The target was the archease domain-containing protein from unclassified Elusimicrobiota.

Target sequence: MGKEFKTISHTDDLGIVVYGKNLKELFESAAFGMFSLIAKPVKYSKMKFMSVTVTANNTEDLLIAYLNELQHYYSVRKILLRSSKIMFLSENKVSAKITGEEISKHVILNDIKSARYHDLKIVKTRAGYKTEIIFEV

Starting minibinder sequence: MNVFSSWYDEILEAYRKPYKKDDEDASKVLVTIETESGEPKEIPPSKNKKEQLKYLLKVFKEVAEEYPNEEVELIFEDLDEQ

A model of the two together, with the target as the first chain:
């Protein structure tokens, strides 16, 4: 039904469990979940419309590389992701159209530094796909 | 697929944020479309929100086609902040 993720918090770690009925929706839900934990949208903002392309050796590494590319926009360019649409996805490559907000009066909820590569697995389910993503804060 | 079709939903979402749900009046909001290379394009305030959105979509498409390899920035300003 809309964006499907659940927040995990245990020990010093923050993360999400992400669901998608296909891999494109899994990637879109992962990006949405990550940035929902970073900050809420604001009413008046400078919106940027951008395209990104990321490659990796397999789908699990690709998801993490994709999330860390989006985090790079946040940490370096000060752009908070608001939406993404996956235009192309294979086991080794993802292309997306993204919309972001230039940071202004935002209240940062969690200053996420990266998505961890550690032990991520994308699991096939009857309803589609599921994965757990742990963030470095 | 063309630039308009790939960004349409995202532009609509961005456009709706500065207005109340039932507002028809956009007379106090200035919208600017910017690229790195191009001159800024201003979308004039309007008493009719639907007319402003229609013009915004037209100008956005023209800018994105003219500068296909640049990021496009959409800026909303409240004219009453002065």
């Amino acid at each position: 039904m809309g964006k499907e993720f659940k927040t995990i918090s245990h020990t010093d770690d923050l993360g999400i469990v992400v669901y998608g009925k296909n891999l494109k929706e899994l990637f879109e839900s992962a990006a949405f979940g990550m940035f929902s934990l970073i900050a809420k949208p604001v009413k008046y903002s400078k919106m940027k419309f951008m395209s990104v392309t990321v490659t990796a050796n397999n789908t699990e590494d690709l998801l993490i590389a994709y999330l860390n590319e989006l985090q790079h926009y946040y940490s370096v360019r000060k752009i908070l992701l608001r939406s993404s649409k996956i235009m192309f996805l294979s086991e080794n490559k993802v292309s997306a159209k993204i919309t972001g907000e230039e940071i202004s009066k935002h209240v940062i909820l969690n200053d996420i530094k990266s998505a961890r590569y550690h032990d991520l697995k994308i699991v096939k389910t009857r309803a589609g796909y599921k994965t757990e993503i742990i963030f470095e804060v | 697929m063309n630039v308009f079709s790939s960004w349409y939903d995202e532009i609509l979402e961005a456009y709706r944020k500065p207005y109340k749900k039932d507002d028809e009046d956009a007379s106090k909001v200035l919208v600017t479309i910017e690229t790195e290379s191009g001159e800024p394009k201003e979308i004039p305030p309007s008493k009719n929100k639907k007319e402003q959105l229609k013009y915004l979509l037209k100008v956005f498409k023209e800018v994105a086609e003219e500068y296909p390899n640049e990021e496009v920035e959409l800026i909303f300003e409240d004219l009453d902040e002065q």

All structures and changes in binding described here were predicted computationally, and none was measured.

The mutations I11M+F76I, in the binder's first helix and third strand, rendered it neither more nor less potent in predicted binding. Neither the starting design nor the mutant could be placed reliably on the target, so no contacts could be compared. The starting design remained the reference, the best design so far against which each mutant was judged.

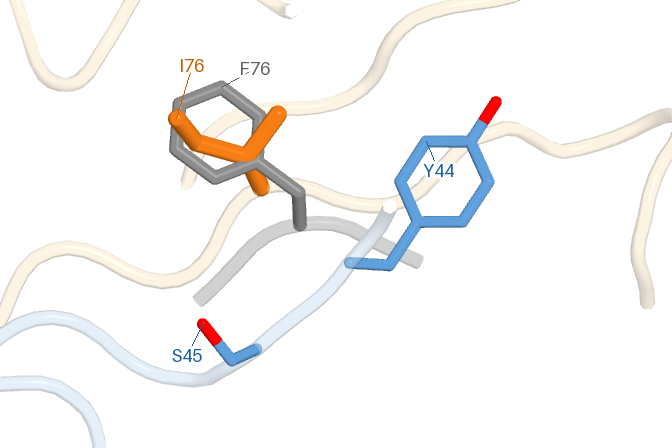
F76I near target Y44 and S45, with the old side chain in gray, the new one in orange and target residues in blue. Dashes in these pictures mark polar contacts in a single prediction; the text follows the consensus of the predictions, so the two can differ.

Against the target, the E10P+E71R mutant was predicted to perform worse than the reference and was discarded. Its binding mode was also unresolved. Proline may have disturbed the first helix, and E71R reversed a charge in the loop before the third strand, but the two effects could not be separated.

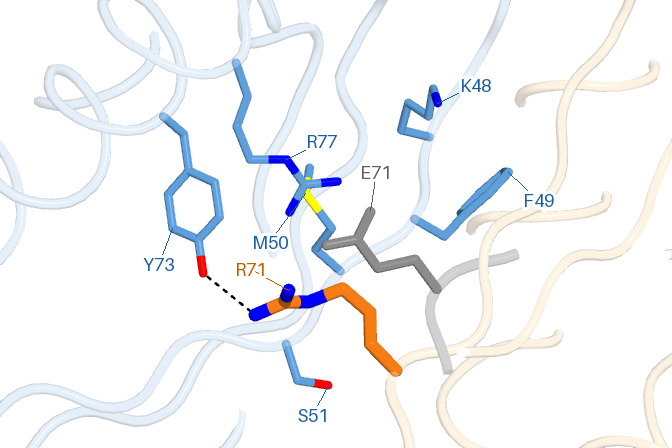
E71R with nearby target residues, including K48, M50 and R77.

The binder bearing W7E+Q52L was expected to stick to the target about as well as the reference. It exchanged an aromatic side chain for an acid in the first helix and an amide for a hydrocarbon in the second. There was still no dependable placement to interpret, and the reference stood.

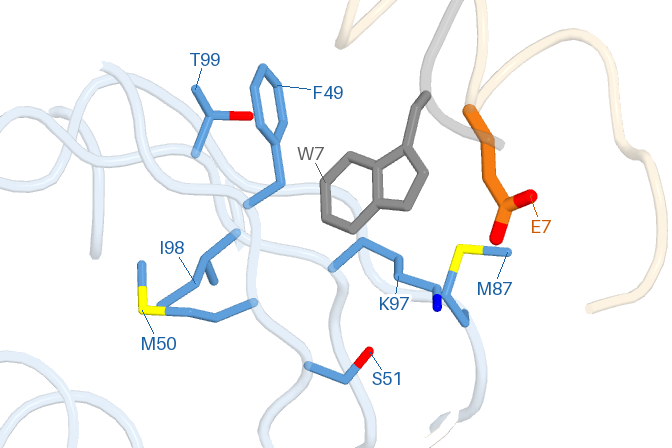
W7E with nearby target residues, including F49, M50 and K97.

The predicted interface for E73T was far better than that of the reference. The binder now adopted a well-defined position, with its third strand paired against a target strand and T73 hydrogen-bonded to target K48. Threonine is branched at its β-carbon and favors an extended backbone, so it may have supported strand pairing while giving the lysine a polar partner. This mutant became the reference.

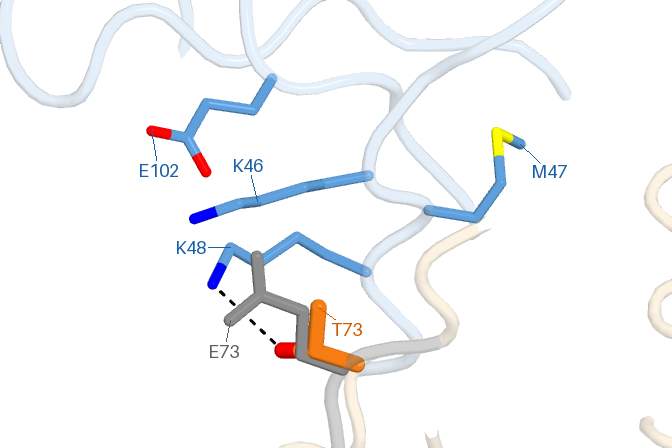
E73T beside target K46, M47, K48 and E102.

With V29L+F60V, predicted binding deteriorated. In the reference, V29 in the first strand rested against target Y44, and F60 in the second helix against target F49. Neither replacement kept a steady contact, and binder W7 lost target M50. New salt bridges from binder E10 and E13 to target R82 apparently did not make up for the lost hydrophobic packing, and the pair was dropped.

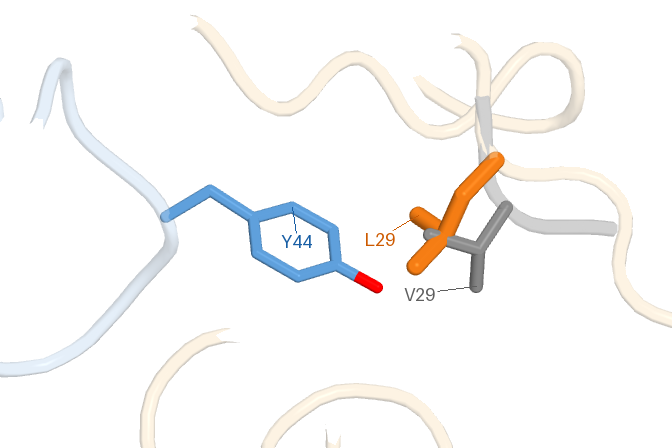
V29L beside target Y44.

The V29I mutant performed on par with the reference in the predictions and was not adopted. Isoleucine only grazed target Y44, while binder K17 gained a contact with target K43. Either these small changes offset each other or close packing at position 29 mattered little.

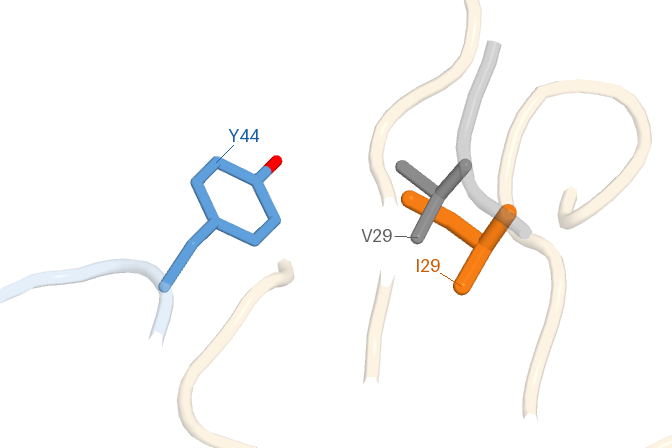
V29I beside target Y44.

L74W rendered the binder less potent in modelled binding. Both residues at this third-strand position formed a backbone hydrogen bond with target M47 and lay against target F49. Nearby, however, binder F76 moved from target M47 to Y44. The bulky indole may have disturbed packing along the strand, at a cost that a new hydrogen bond from binder S6 to target K97 did not repay. Leucine was retained.

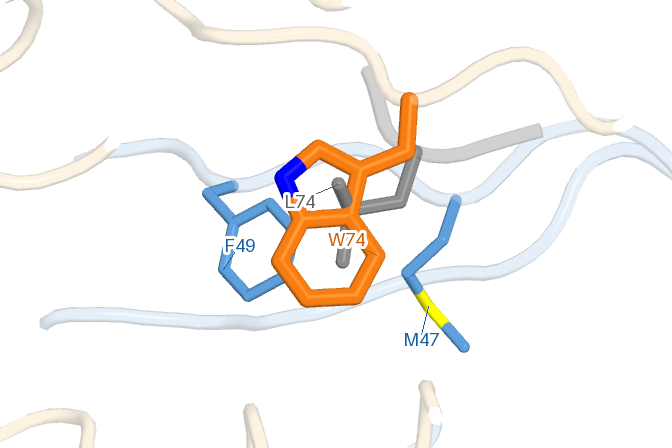
L74W beside target M47 and F49.

The F76V+D78E mutant, altered further along the third strand, was computed to perform worse than the reference. V76 made a backbone hydrogen bond with target S45 but lacked the packing of phenylalanine against target M47. E78 lost the contact that aspartate had made with target Y44, and binder P18 also left that tyrosine. Reduced side-chain packing was a plausible cause, though it could not be assigned to either mutation, and neither was kept.

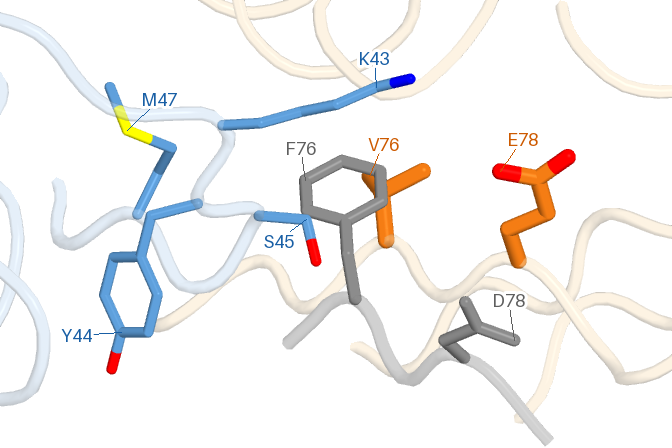
F76V+D78E near target K43, Y44, S45 and M47.

The binder bearing F60L was predicted to stick less well than the reference. Leucine did not maintain the contact from the second helix to target F49, and binder D78 lost target Y44, although binder E81 gained a salt bridge to target K43. Valine had also failed to reach F49, which suggested that position 60 needed the length or flat ring of phenylalanine as well as hydrophobicity. F60 stayed.

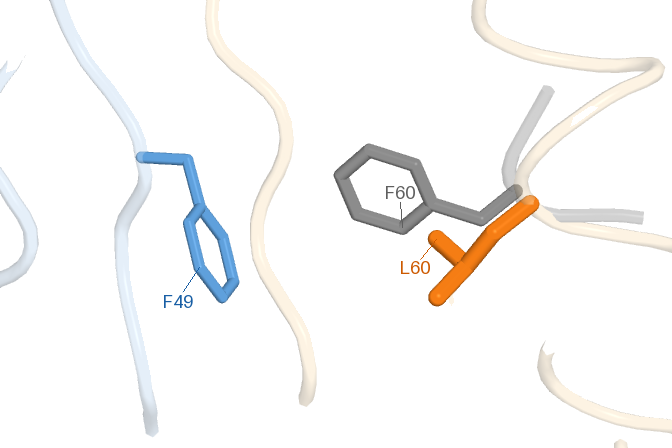
F60L beside target F49.

The modelled interface for E10D+E71D was about equal to that of the reference, which was left unchanged. At position 10, aspartate kept the hydrogen bond to target S83 and exchanged contact with target F49 for packing and hydrogen bonding with target T99. At position 71, it retained target M50 and the salt bridge to target R77 but lost target K48. Shorter side chains thus seemed tolerable when the negative charges were preserved.

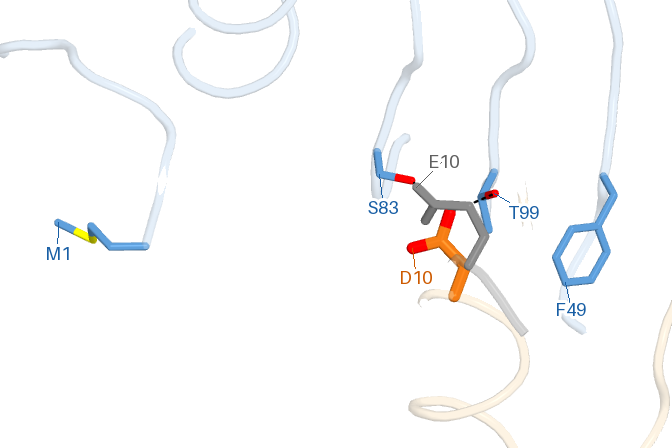
E10D with nearby target residues, including F49, S83 and T99.

For V29Y+T73Y, predicted binding deteriorated sharply, and the mutant was rejected. V29 had touched target Y44 and T73 had hydrogen-bonded to target K48, but with the tyrosines the binder could no longer be positioned with confidence. Large rings in place of compact, β-branched residues may have disrupted the binder's sheet or its approach to the target, and either mutation could have been responsible.

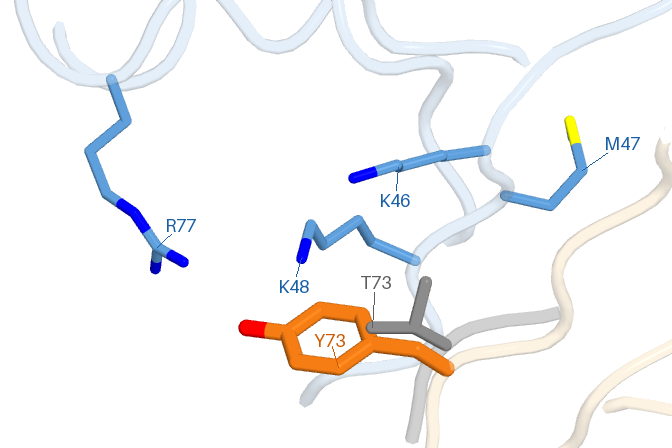
T73Y laid onto the earlier design's pose, near target K46, M47, K48 and R77.

Against the target, the N2A+W7E mutant performed better than the reference in the predictions and replaced it. Position 2, in the N-terminal loop, had no steady contact before or after. W7 had lain across target F49, M50, K97 and I98, whereas E7 touched only F49. The binder shifted, bringing its F4 against target M87 and K97 and its E10 into a salt bridge with target R82, while its P18 and D78 left target Y44.

Removing the indole may have let the first helix settle differently on this basic surface, although a contribution from N2A could not be excluded. W7E had brought no gain alongside Q52L, perhaps because the binder then lacked a defined binding mode.

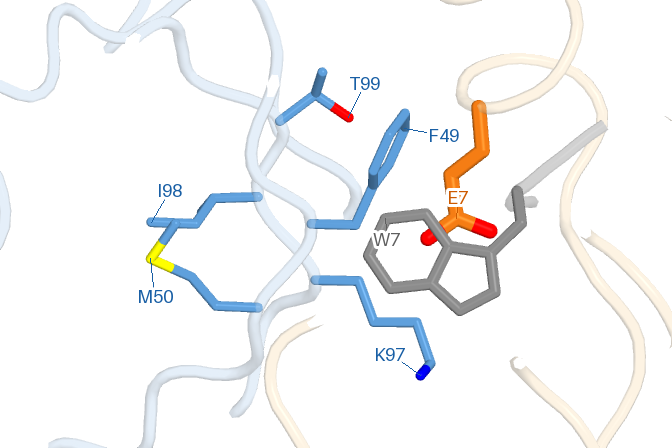
W7E beside target F49, M50, K97, I98 and T99.

Y19V left the binder neither more nor less potent in predicted binding and was not carried forward. Neither side chain at this first-helix position engaged the target steadily, consistent with its tolerance of a much smaller residue. A backbone hydrogen bond from binder A2 to target K97 appeared without evident benefit.

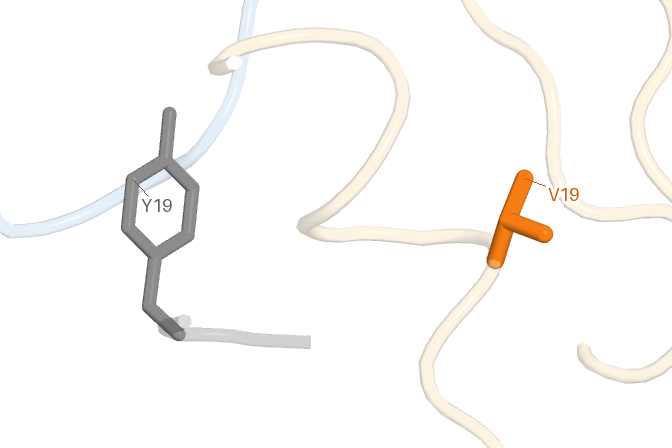
Y19V, with the old binder laid onto the new pose and no target residue close enough to be drawn.

The V3I+E42P mutant was predicted to perform worse than the reference and was set aside. Position 3 in the N-terminal loop and position 42 in the second strand had no stable target contacts in either design, so contacts did not explain the result. Proline lacks a backbone amide hydrogen and might have weakened the binder's own sheet.

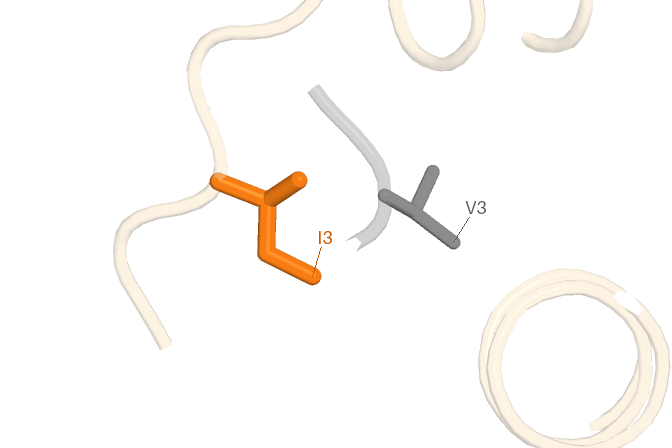
V3I, with the old binder laid onto the new pose and no target residue near enough to show.

The binder bearing F4E+L74I was expected to stick better than the reference, and both mutations were carried forward. In the N-terminal loop, F4 had contacted target M87 and K97, whereas E4 lay against target K85 and M87. I74 preserved the backbone hydrogen bond to target M47 and the packing against target F49, and the backbone of binder A2 bonded to target K97. An acid may have suited the neighboring lysines, and isoleucine the paired strand, but their contributions were not isolated.

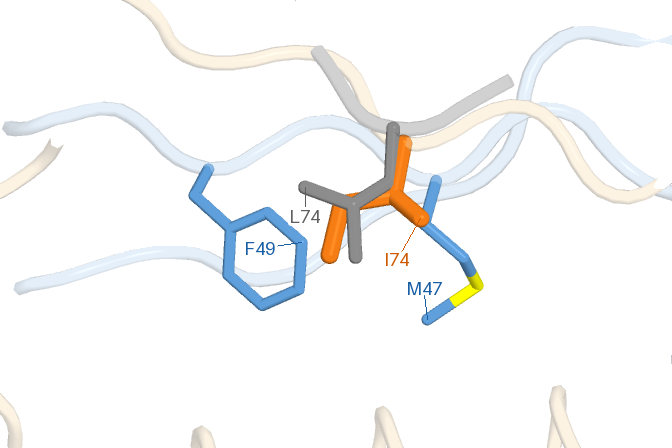
L74I beside target M47 and F49.

The computed interface for E7W+E71G was far worse than that of the reference, and both glutamates were retained. Tryptophan kept target F49, added packing against target M50 and K97, and hydrogen-bonded to the backbone of target I98. Glycine, however, gave up the salt bridges of E71 to target K48 and R77 and only brushed the surface, while binder E10 lost its packing against target S83. The missing salt bridges and a more flexible loop offered a likely explanation, although the return of tryptophan may also have been costly.

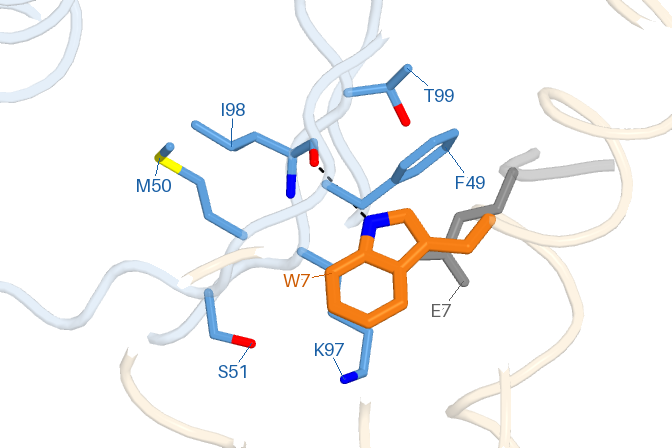
E7W with nearby target residues, including F49, M50, K97 and I98.

With E10Y, predicted binding fell steeply. Glutamate had fitted against target R82, S83 and T99 and formed a salt bridge with the arginine. Tyrosine contacted target M47, R82 and T99 and hydrogen-bonded to target R82 and E101, but could not supply the charge pairing. Even a new salt bridge from binder E7 to target K97 did not compensate. Together with the earlier tolerance of aspartate, this suggested a preference for a modestly sized acid, and E10 was kept.

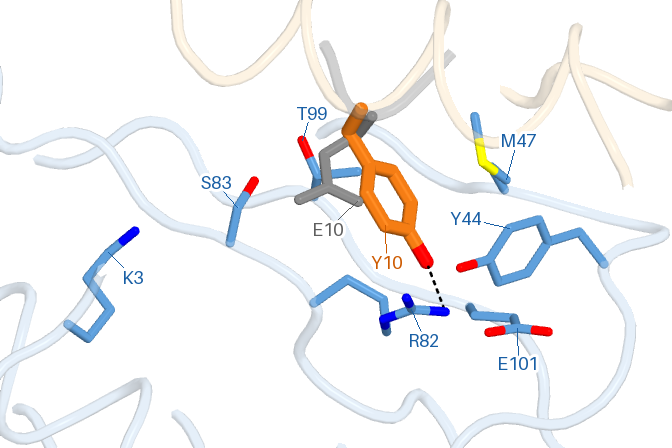
E10Y with nearby target residues, including M47, R82, S83, T99 and E101.

The V29I+A64M mutant performed better than the reference in the model and took its place. Neither position, in the first strand and second helix respectively, had a steady target contact before or after. The contact gained lay elsewhere, in a salt bridge from binder E7 to target K97, so the effect may have arisen through packing within the binder. The earlier neutrality of V29I hinted at a role for A64M, but that comparison had involved a different reference.

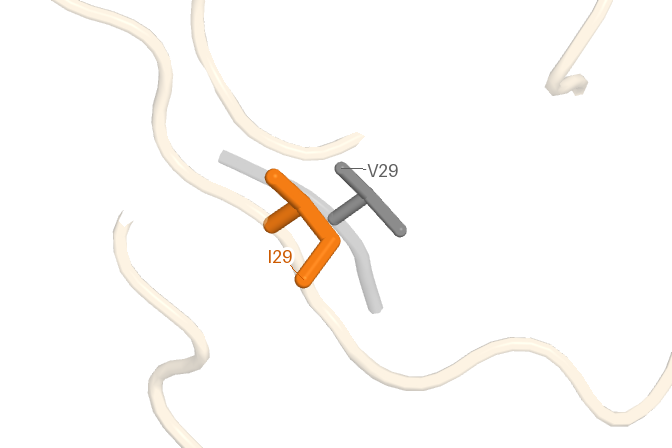
V29I, with no target residue close enough to be drawn.

E7R+I74A rendered the binder far less potent in predicted binding and was rejected. Arginine still touched target F49 and hydrogen-bonded to the backbone of target M50 and I98, but it put a positive charge beside target K97 where there had been a salt bridge. Alanine kept the backbone bond to target M47 yet no longer reached F49. Binder A2 also lost its bond to K97. Charge repulsion and reduced hydrophobic packing probably both contributed, in unknown proportions.

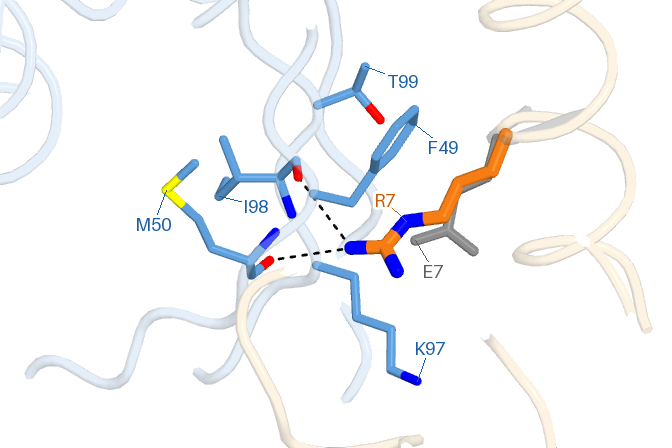
E7R beside target F49, M50, K97, I98 and T99.

The best design overall carried N2A+F4E+W7E+V29I+A64M+E73T+L74I. It had a confidently modelled interface and was predicted to bind far better than the starting design.

Final sequence: MAVESSEYDEILEAYRKPYKKDDEDASKILVTIETESGEPKEIPPSKNKKEQLKYLLKVFKEVMEEYPNEEVTIIFEDLDEQ

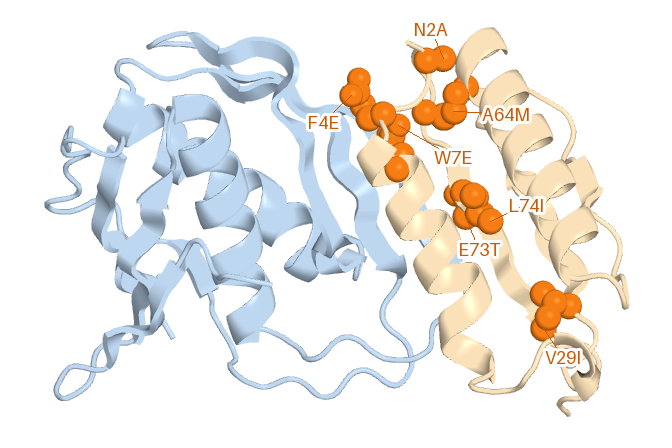
The final complex, with the target in pale blue, the binder in pale orange and side chains that differ from the start as orange spheres.

The predictions favored a binder whose third strand paired with the target, through backbone hydrogen bonds from binder V72, I74 and F76 to target F49, M47 and S45, respectively. Threonine at position 73, hydrogen-bonded to target K48, gave the clearest gain from a single mutation. Beside the paired strands, the preferred side chains were hydrophobic and appropriately sized: binder I11, F60 and I74 gathered around target F49, while binder A14 and F76 covered target M47.

Around this center, the predictions favored acids facing the target's basic residues. Binder E10 and E13 paired with target R82, E71 with target K48 and R77, E7 with target K97 and E81 with target K43, while E4 lay near target K85. The evidence for an acid was most direct at position 10.

The single mutations argued against tyrosine at binder position 10, leucine at 60 and tryptophan at 74. With less certainty, because they were tested in pairs, the predictions also disfavored a positive charge at 7, loss of the acid at 71, smaller side chains at 74 and 76, tyrosines at 29 and 73, and proline within a helix or strand.